# A minibinder against a PPOX class probable F420-dependent enzyme

The surface covered by this binder is mostly loop. A stretch rich in prolines and acidic residues forms much of it, accompanied by aromatic side chains and a patch of arginines. It belongs to a PPOX class probable F420-dependent enzyme, which the 82-residue minibinder meets with its first and third helices and their adjoining loops.

Target sequence: MSVTFNDATKALLDGKNFPVVATTNADGSPQSSVVWARRDGDTVVFATVQGRRKERNLRRDPRVSVSVFDMADPENYVEIRGRAEISVEGGRELIDELSRKYVGEDFPPEPPEVVRVLVRVVPEHVTGHSA

Starting binder: GLGDLTDEEVARLWDLLMQAAQPDTDDPEEVERLREAAIEAVQILVEAAREGNEYARFVLRNVLKAPARFGDPEILRIAAEV

Folding the sequences together gives this model.
């Protein structure tokens, strides 16, 4: 079940673009949100907060879609569908990495009750214009 | 003065901005309360930054460089005052 990314998909994920993550609510309805993300090999990682809706949704139903387009050429896009793996380990380090990618600085400290988690999207399908 | 806010106090103001930027609730009254709290938080951060609080200035730079995440026009406008 090993899906690899082509060069166009890698460029979209490596660039400073803003993916939309879609998850499934408990009632089956969709929920989407914009995230910072980066590529880790042939996976996509993003950080969220433990207990937030997208994190709760993915713990219940790991099916996830990540859509990303090129901010400079928006019809250049892919959708990555796959399954999420969630880890507390690495979550704080990841939000710092993402902040450096998008902002150029580490992420500001958060109160201790805010627990960042790493969400790894393991792809099963890649579709769209640049797939 | 507000230049003396501690790192934890600044972190809590930052968290209010994050909660408003990506509200985890569909309740419109709760969304508005989060937005109002974030507006107050960014005003405090601006005053703190003007008084030399480096951490507040760091937070405000993050807000201004990430408009897609913090796209509320009023919050961005206030943050830009520093």
């Amino acid at each position: 079940m090993s899906v690899t990314f082509n060069d166009a998909t890698k460029a979209l994920l490596d660039g400073k673009n803003f993916p939309v993550v879609a998850t499934t609510n408990a009632d089956g309805s969709p929920q989407s949100s914009v995230v910072w993300a980066r590529r880790d090999g042939d996976t996509v990682v993003f950080a969220t907060v433990q207990g937030r809706r997208k994190e709760r949704n993915l713990r219940r139903d790991p099916r996830v879609s990540v859509s990303v387009f090129d901010m400079a050429d928006p019809e250049n896009y892919v959708e990555i569908r796959g399954r999420a793996e969630i880890s507390v380990e690495g979550g704080r380090e990841l939000i710092d990495e993402l902040s450096r990618k998008y902002v150029g600085e580490d992420f500001p400290p958060e109160p201790p009750e805010v627990v960042r988690v790493l969400v790894r999207v393991v792809p099963e399908h890649v579709t769209g214009h640049s797939a | 003065g507000l230049g003396d806010l501690t790192d934890e106090e600044v972190a809590r103001l930052w968290d209010l901005l994050m909660q408003a930027a990506q509200p985890d609730t569909d309740d419109p009254e709760e969304v508005e309360r989060l937005r109002e709290a974030a507006i107050e938080a960014v005003q405090i951060l601006v005053e703190a930054a003007r008084e030399g609080n480096e951490y507040a200035r760091f937070v405000l730079r993050n807000v201004l460089k990430a408009p897609a995440r913090f796209g509320d026009p009023e919050i961005l406008r206030i943050a830009a005052e520093v």

The structures and binding effects described here may be plausible, but all are computed and none is measured. Each variant makes one mutation in the best design so far and is compared with it.

## 1. R69I

The binder's R69, in a loop, rests against the target's W36. Looking at R69I, the predicted binding verdict is neutral, and the starting design stays.

Isoleucine keeps the contact with W36, while the binder's N62 parts from the target's V103. A nonpolar side chain can probably stand in for the hydrocarbon stem of arginine against the ring.

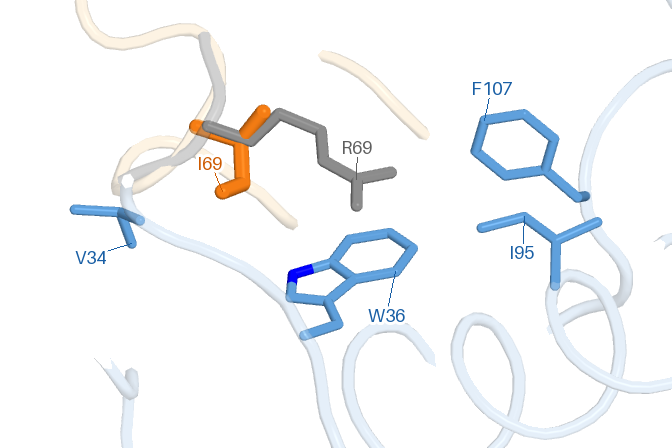
R69I, with the old side chain in gray, the new one in orange, and target residues V34, W36, I95 and F107 in blue. In every panel, a dashed line is a polar contact in that particular model; the text goes by what most predictions agree on, which may be fewer bonds.

## 2. F58Y

F58, in the binder's third helix, lies along target residues E105, D106, F107 and P108. Bearing the F58Y substitution, the binder is predicted to bind more strongly, and the mutation is carried forward.

Tyrosine stays against E105 and P108 and forms a hydrogen bond to the backbone of D106. This bond, which phenylalanine's side chain cannot make, seems to outweigh the packing lost with F107 and between binder N62 and target V103.

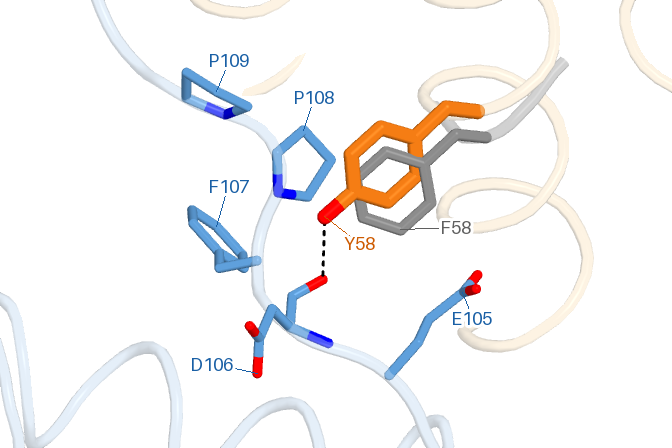
F58Y beside the target stretch from E105 to P109.

## 3. A11W

A11, in the binder's first helix, touches the target's E110 and P111. Against this target, A11W is computed to be strongly unfavorable and is dropped.

Tryptophan keeps those neighbors and reaches the target's V114, but the helix pays elsewhere. Binder W14 loses a hydrogen bond to the backbone of target P108, and binder D15 and M18 part from target P111 and F107, respectively. The large ring probably wedges helix and loop apart, at a cost that a new salt bridge from D15 to target R52 does not repay.

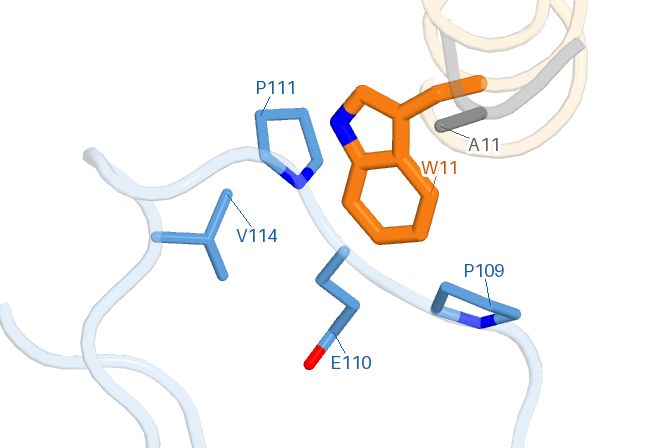
A11W with target residues P109, E110, P111 and V114.

## 4. A11Q

The same alanine, next to the target's E110 and P111, becomes a flexible, polar glutamine. For this binder, A11Q is predicted to hinder binding greatly, so alanine stays.

Glutamine adds contact with the target's P109, but the target's R52 loses its hydrogen bond to the backbone of binder Q22 and its salt bridge to binder D24. Extra length here may shift the whole binder.

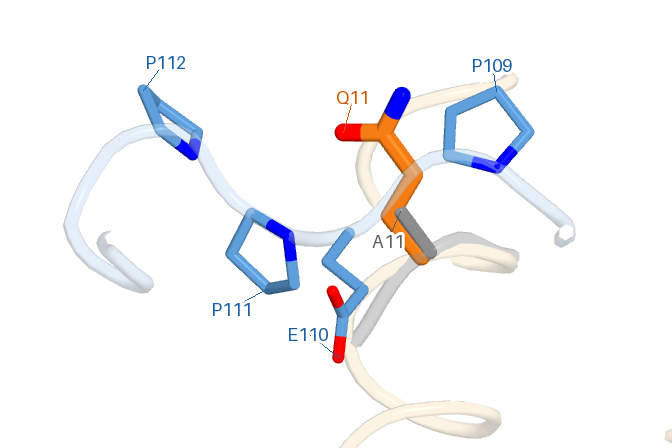
A11Q beside target residues P109 to P112.

## 5. A11L

Nonpolar leucine replaces the binder's A11 opposite the target's E110 and P111. Looking at A11L, the computed verdict is strongly unfavorable, and it is set aside.

Leucine also reaches the target's P109. The hydrogen bond from binder W14 moves along the target backbone from P108 to P109, and binder D24 loses its salt bridge with target R52 and its packing with R53. Since aromatic, polar and aliphatic replacements fare alike, size is the likely problem.

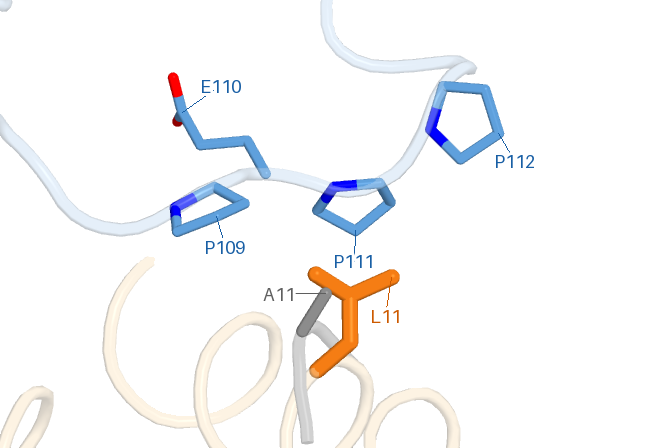
A11L with target residues P109, E110, P111 and P112.

## 6. Q22Y

Q22, in a binder loop, forms hydrogen bonds to the backbone of target V34 and, through both side chain and backbone, to target R52. With the Q22Y substitution, the binder is expected to bind less strongly, and glutamine is retained.

Tyrosine merely leans on R52. The glutamine's hydrogen bonds disappear, as does the salt bridge from binder D24 to R52, suggesting that a ring fits poorly into this polar network.

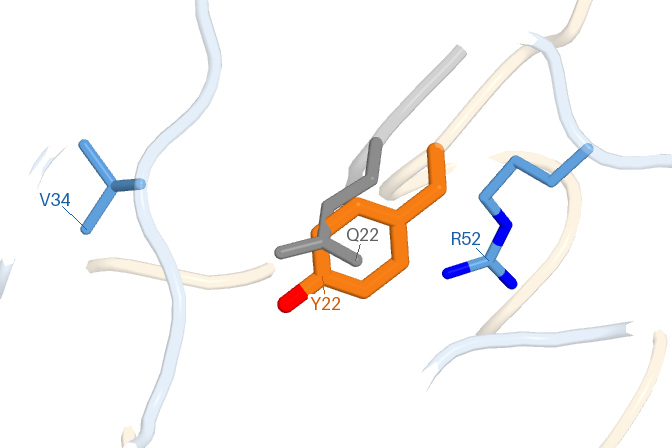
Q22Y with the target's V34 and R52.

## 7. K65Y

K65, in the binder's third helix, lies against the target's V103. The modelled effect of K65Y on binding is unfavorable, so it is not kept.

Tyrosine also touches V103, and the contacts do not explain the difference. A positive charge may be useful near the target's acidic loop.

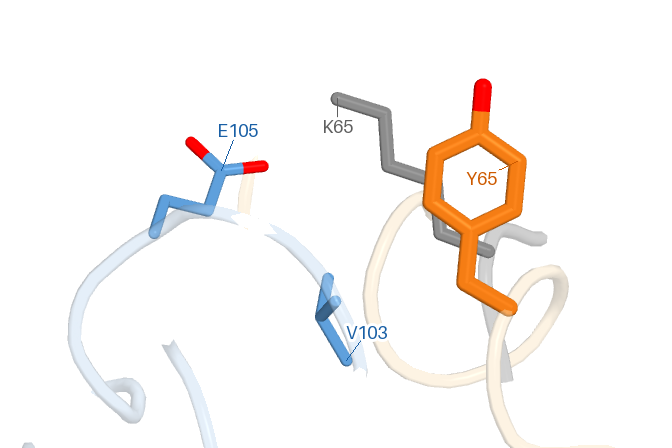
K65Y with the target's V103 and E105.

## 8. D7E

D7, in the binder's first helix, has no lasting contact with the target. For this binder, D7E is predicted to help binding, and it joins F58Y in the best design so far.

Glutamate reaches the target's P109, as binder A11 now does too. Binder Y55 lets go of that proline, and binder W14 loses its hydrogen bond to target P108. The added methylene probably supplies useful reach without altering the charge.

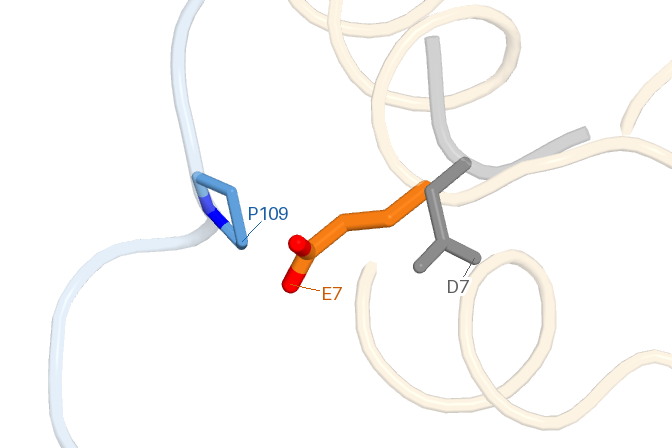
D7E beside the target's P109.

## 9. K65Y

In the design carrying E7, the binder's K65 touches target V103 and also forms a salt bridge with target E105. Looking at K65Y in this setting, the predicted verdict is unfavorable, and lysine stays.

Tyrosine keeps V103 but cannot form the salt bridge, although binder N62 gains a hydrogen bond to E105. Both tests of this mutation are consistent with a preference for positive charge here.

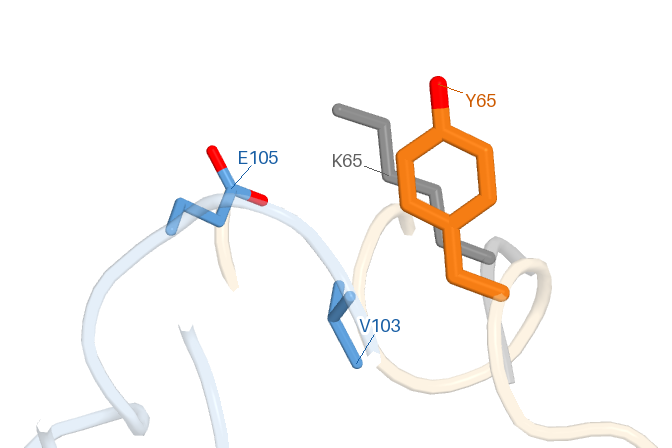
K65Y next to target residues V103 and E105.

## 10. A11Y

The binder's A11 now nestles against the target's P109, E110 and P111. Bearing the A11Y substitution, the binder is computed to bind far less strongly, and the mutation is dropped.

Tyrosine touches only P109, and binder E7 loses its contact with that proline. As with the other replacements, there appears to be too little room for more than a methyl group.

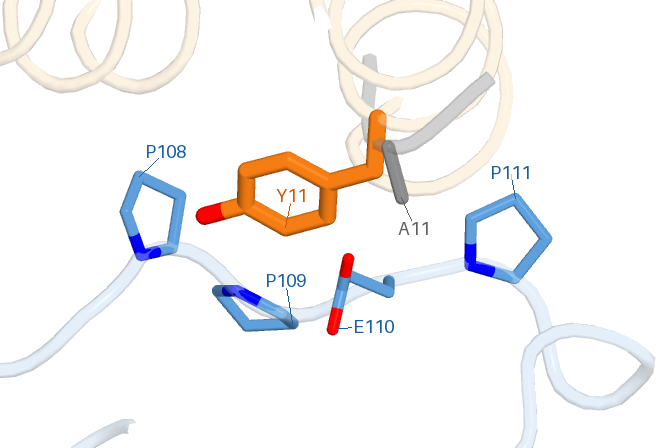
A11Y beside target residues P108 to P111.

## 11. W14Y

W14, in the binder's first helix, sits against the target's F107 and P108. Toward this target, W14Y is predicted to be unfavorable, so tryptophan remains.

Tyrosine has the same partners, leaving no obvious explanation in the contacts. Its smaller ring may cover the nonpolar patch less completely.

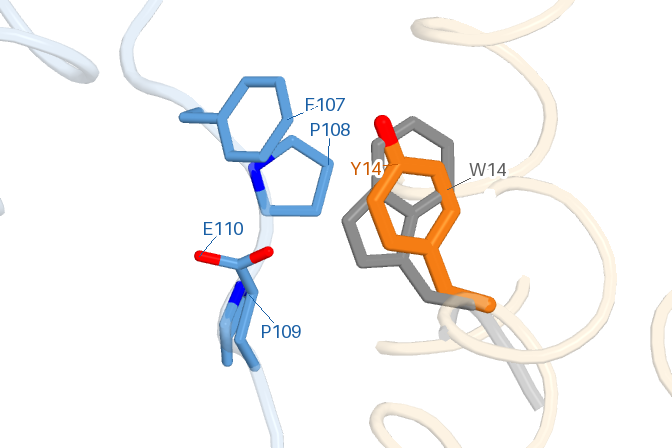
W14Y with target residues F107 to E110.

## 12. E8Y

E8, also in the binder's first helix, only grazes the target's P112. For this binder, E8Y is expected to hinder binding severely, and it is discarded.

Tyrosine settles against P112, while binder A11 loses contact with target P109. The ring may disturb the seating of the helix, though these modest changes hardly account for so large an effect.

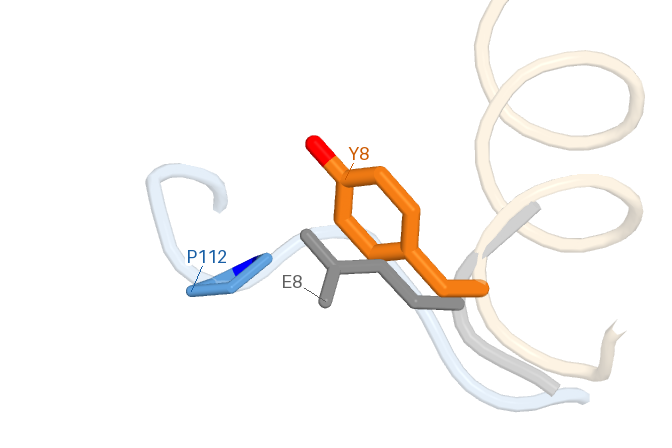
E8Y beside the target's P112.

## 13. A66M

A66, in the loop after the binder's third helix, makes glancing contact with the target's V103. Looking at A66M, the modelled verdict is neutral, and alanine stays.

Methionine lies against the target's W36 and V103. Binder N62 gains a hydrogen bond to target E105, but binder V59 parts from target P108. The gains and the loss may roughly cancel.

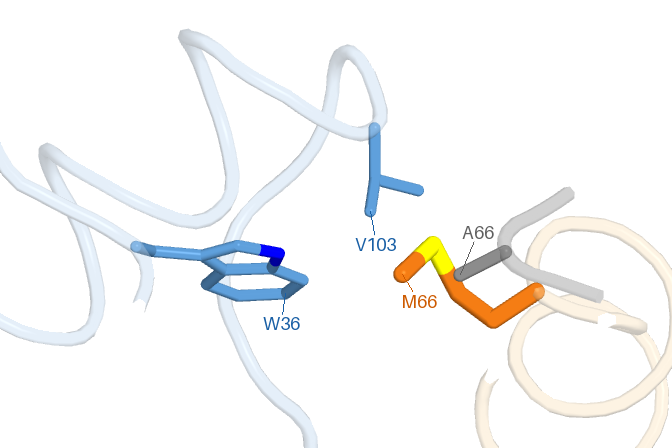
A66M with the target's W36 and V103.

## 14. R69A

The binder's R69 now touches the target's W36 and F107 and lies near the like charge of target R116. With the R69A substitution, the binder is predicted to bind less strongly, so arginine is kept.

Alanine makes no persistent contact with the target. Any relief from repulsion seems to be outweighed by lost packing, which fits the earlier tolerance of isoleucine, a side chain that still reaches W36.

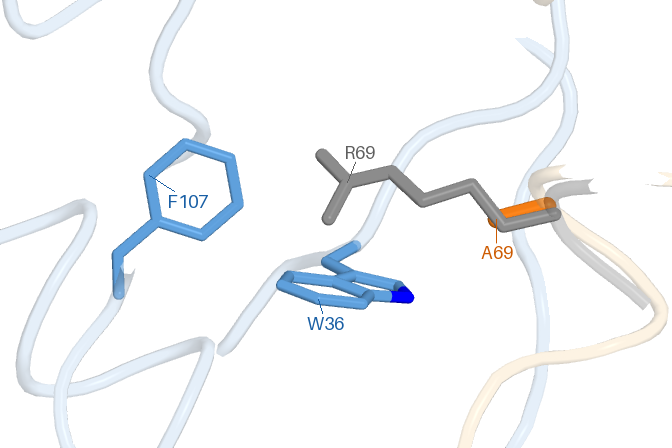
R69A with the target's W36 and F107.

## 15. E7R

The binder's E7 rests on the target's P109, and arginine reverses its charge. The computed effect of E7R on binding is unfavorable, and glutamate stays.

Arginine still touches P109, but the salt bridge between binder K65 and target E105 is lost. Reach alone is apparently insufficient. Glutamate's size, or its negative charge near the start of a helix, may suit the position better.

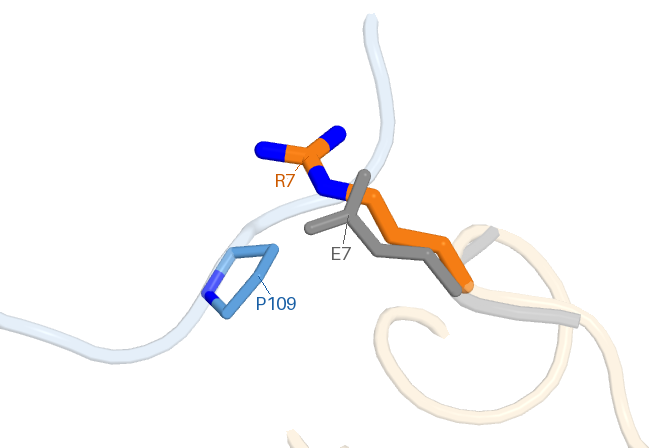
E7R beside the target's P109.

## 16. W14L

Leucine replaces the binder's W14, which covers the target's F107 and P108. For this binder, W14L is predicted to hinder binding and is not adopted.

Leucine keeps P108 but loses F107, and binder A11 parts from target P109. Hydrogen bonds around binder Q22 and D24 also rearrange. Together with W14Y, this suggests that the patch needs the breadth of an indole ring.

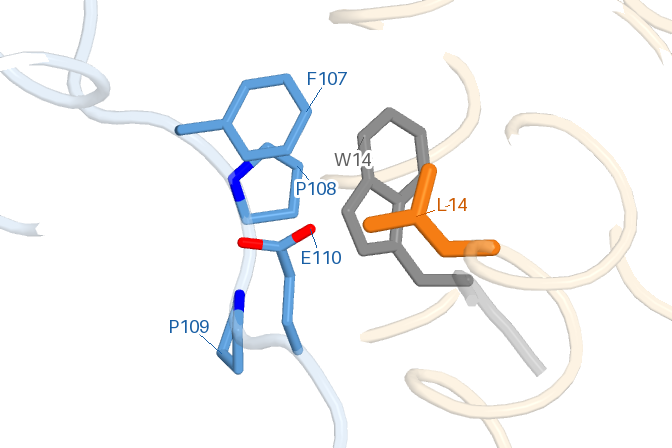
W14L with target residues F107 to E110.

## 17. R12H

R12, in the binder's first helix, lies on the target's P111 and forms a salt bridge with its E113. Bearing the R12H substitution, the binder is computed to bind more strongly, and the mutation is carried forward.

Histidine keeps P111 and exchanges the salt bridge for a hydrogen bond to E113, while binder K65 gains packing with target E105. A compact ring may serve both proline and glutamate at less cost in flexibility than arginine.

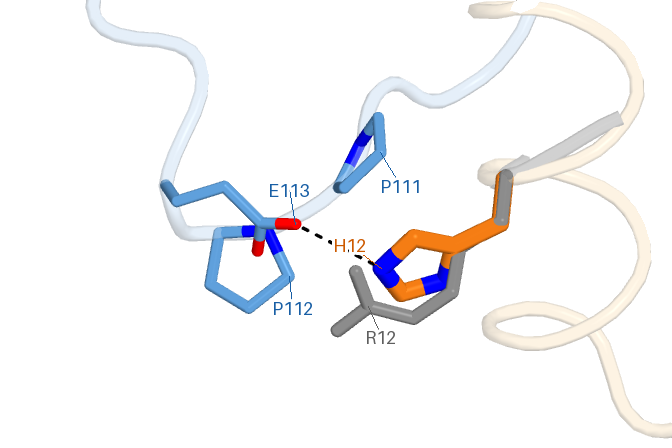
R12H with target residues P111, P112 and E113.

## 18. Q22E

The binder's Q22 now holds the target's R52 through a backbone hydrogen bond. Against this target, Q22E is predicted to be unfavorable, and glutamine remains.

Glutamate trades that bond for a salt bridge with R52, and binder K65 loses its packing with target E105. Because binder D24 already pairs with R52, another carboxylate may add little while disturbing the loop.

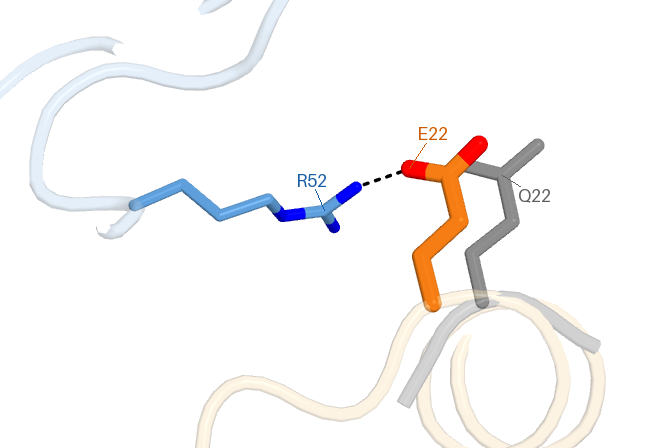
Q22E beside the target's R52.

## What this target wants from a binder

The best design overall carries D7E, R12H and F58Y. It is predicted to bind far better than the starting design, and its interface is modelled with confidence.

Final binder: GLGDLTEEEVAHLWDLLMQAAQPDTDDPEEVERLREAAIEAVQILVEAAREGNEYARYVLRNVLKAPARFGDPEILRIAAEV

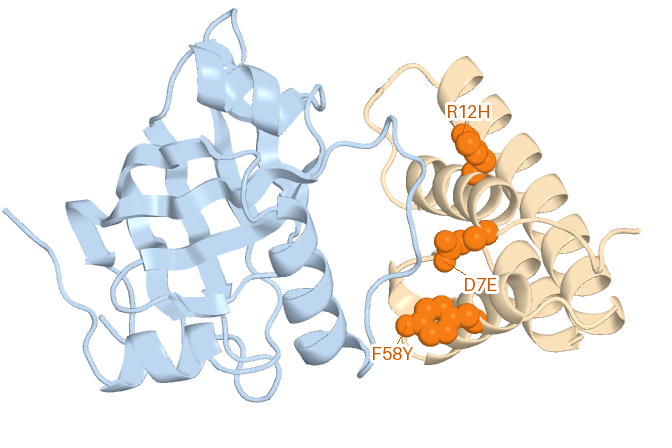
The final complex, with the target in pale blue, the binder in pale orange, and the side chains that differ from the start as orange spheres.

Along the target's proline-rich loop, the predictions favor a closely fitted first helix. Above all, that means alanine at binder position 11. Around it, they favor glutamate at 7 to reach target P109, histidine at 12 to meet P111 and E113, and a broad tryptophan at 14 over F107 and P108.

On the binder's third helix, they favor tyrosine at 58, bonded to the backbone of target D106, and lysine at 65 beside target E105. In the binder's loops, neutral glutamine at 22 and the unvaried aspartate at 24 engage the target's arginine patch, while position 69 appears to need enough side chain to reach target W36.

The predictions weigh most heavily against larger residues at binder position 11 and tyrosine at 8. They also disfavor smaller side chains at 14, alanine at 69, arginine at 7, tyrosine at 65, and tyrosine or glutamate at 22. On this surface, a new contact has to be weighed against the ones it displaces.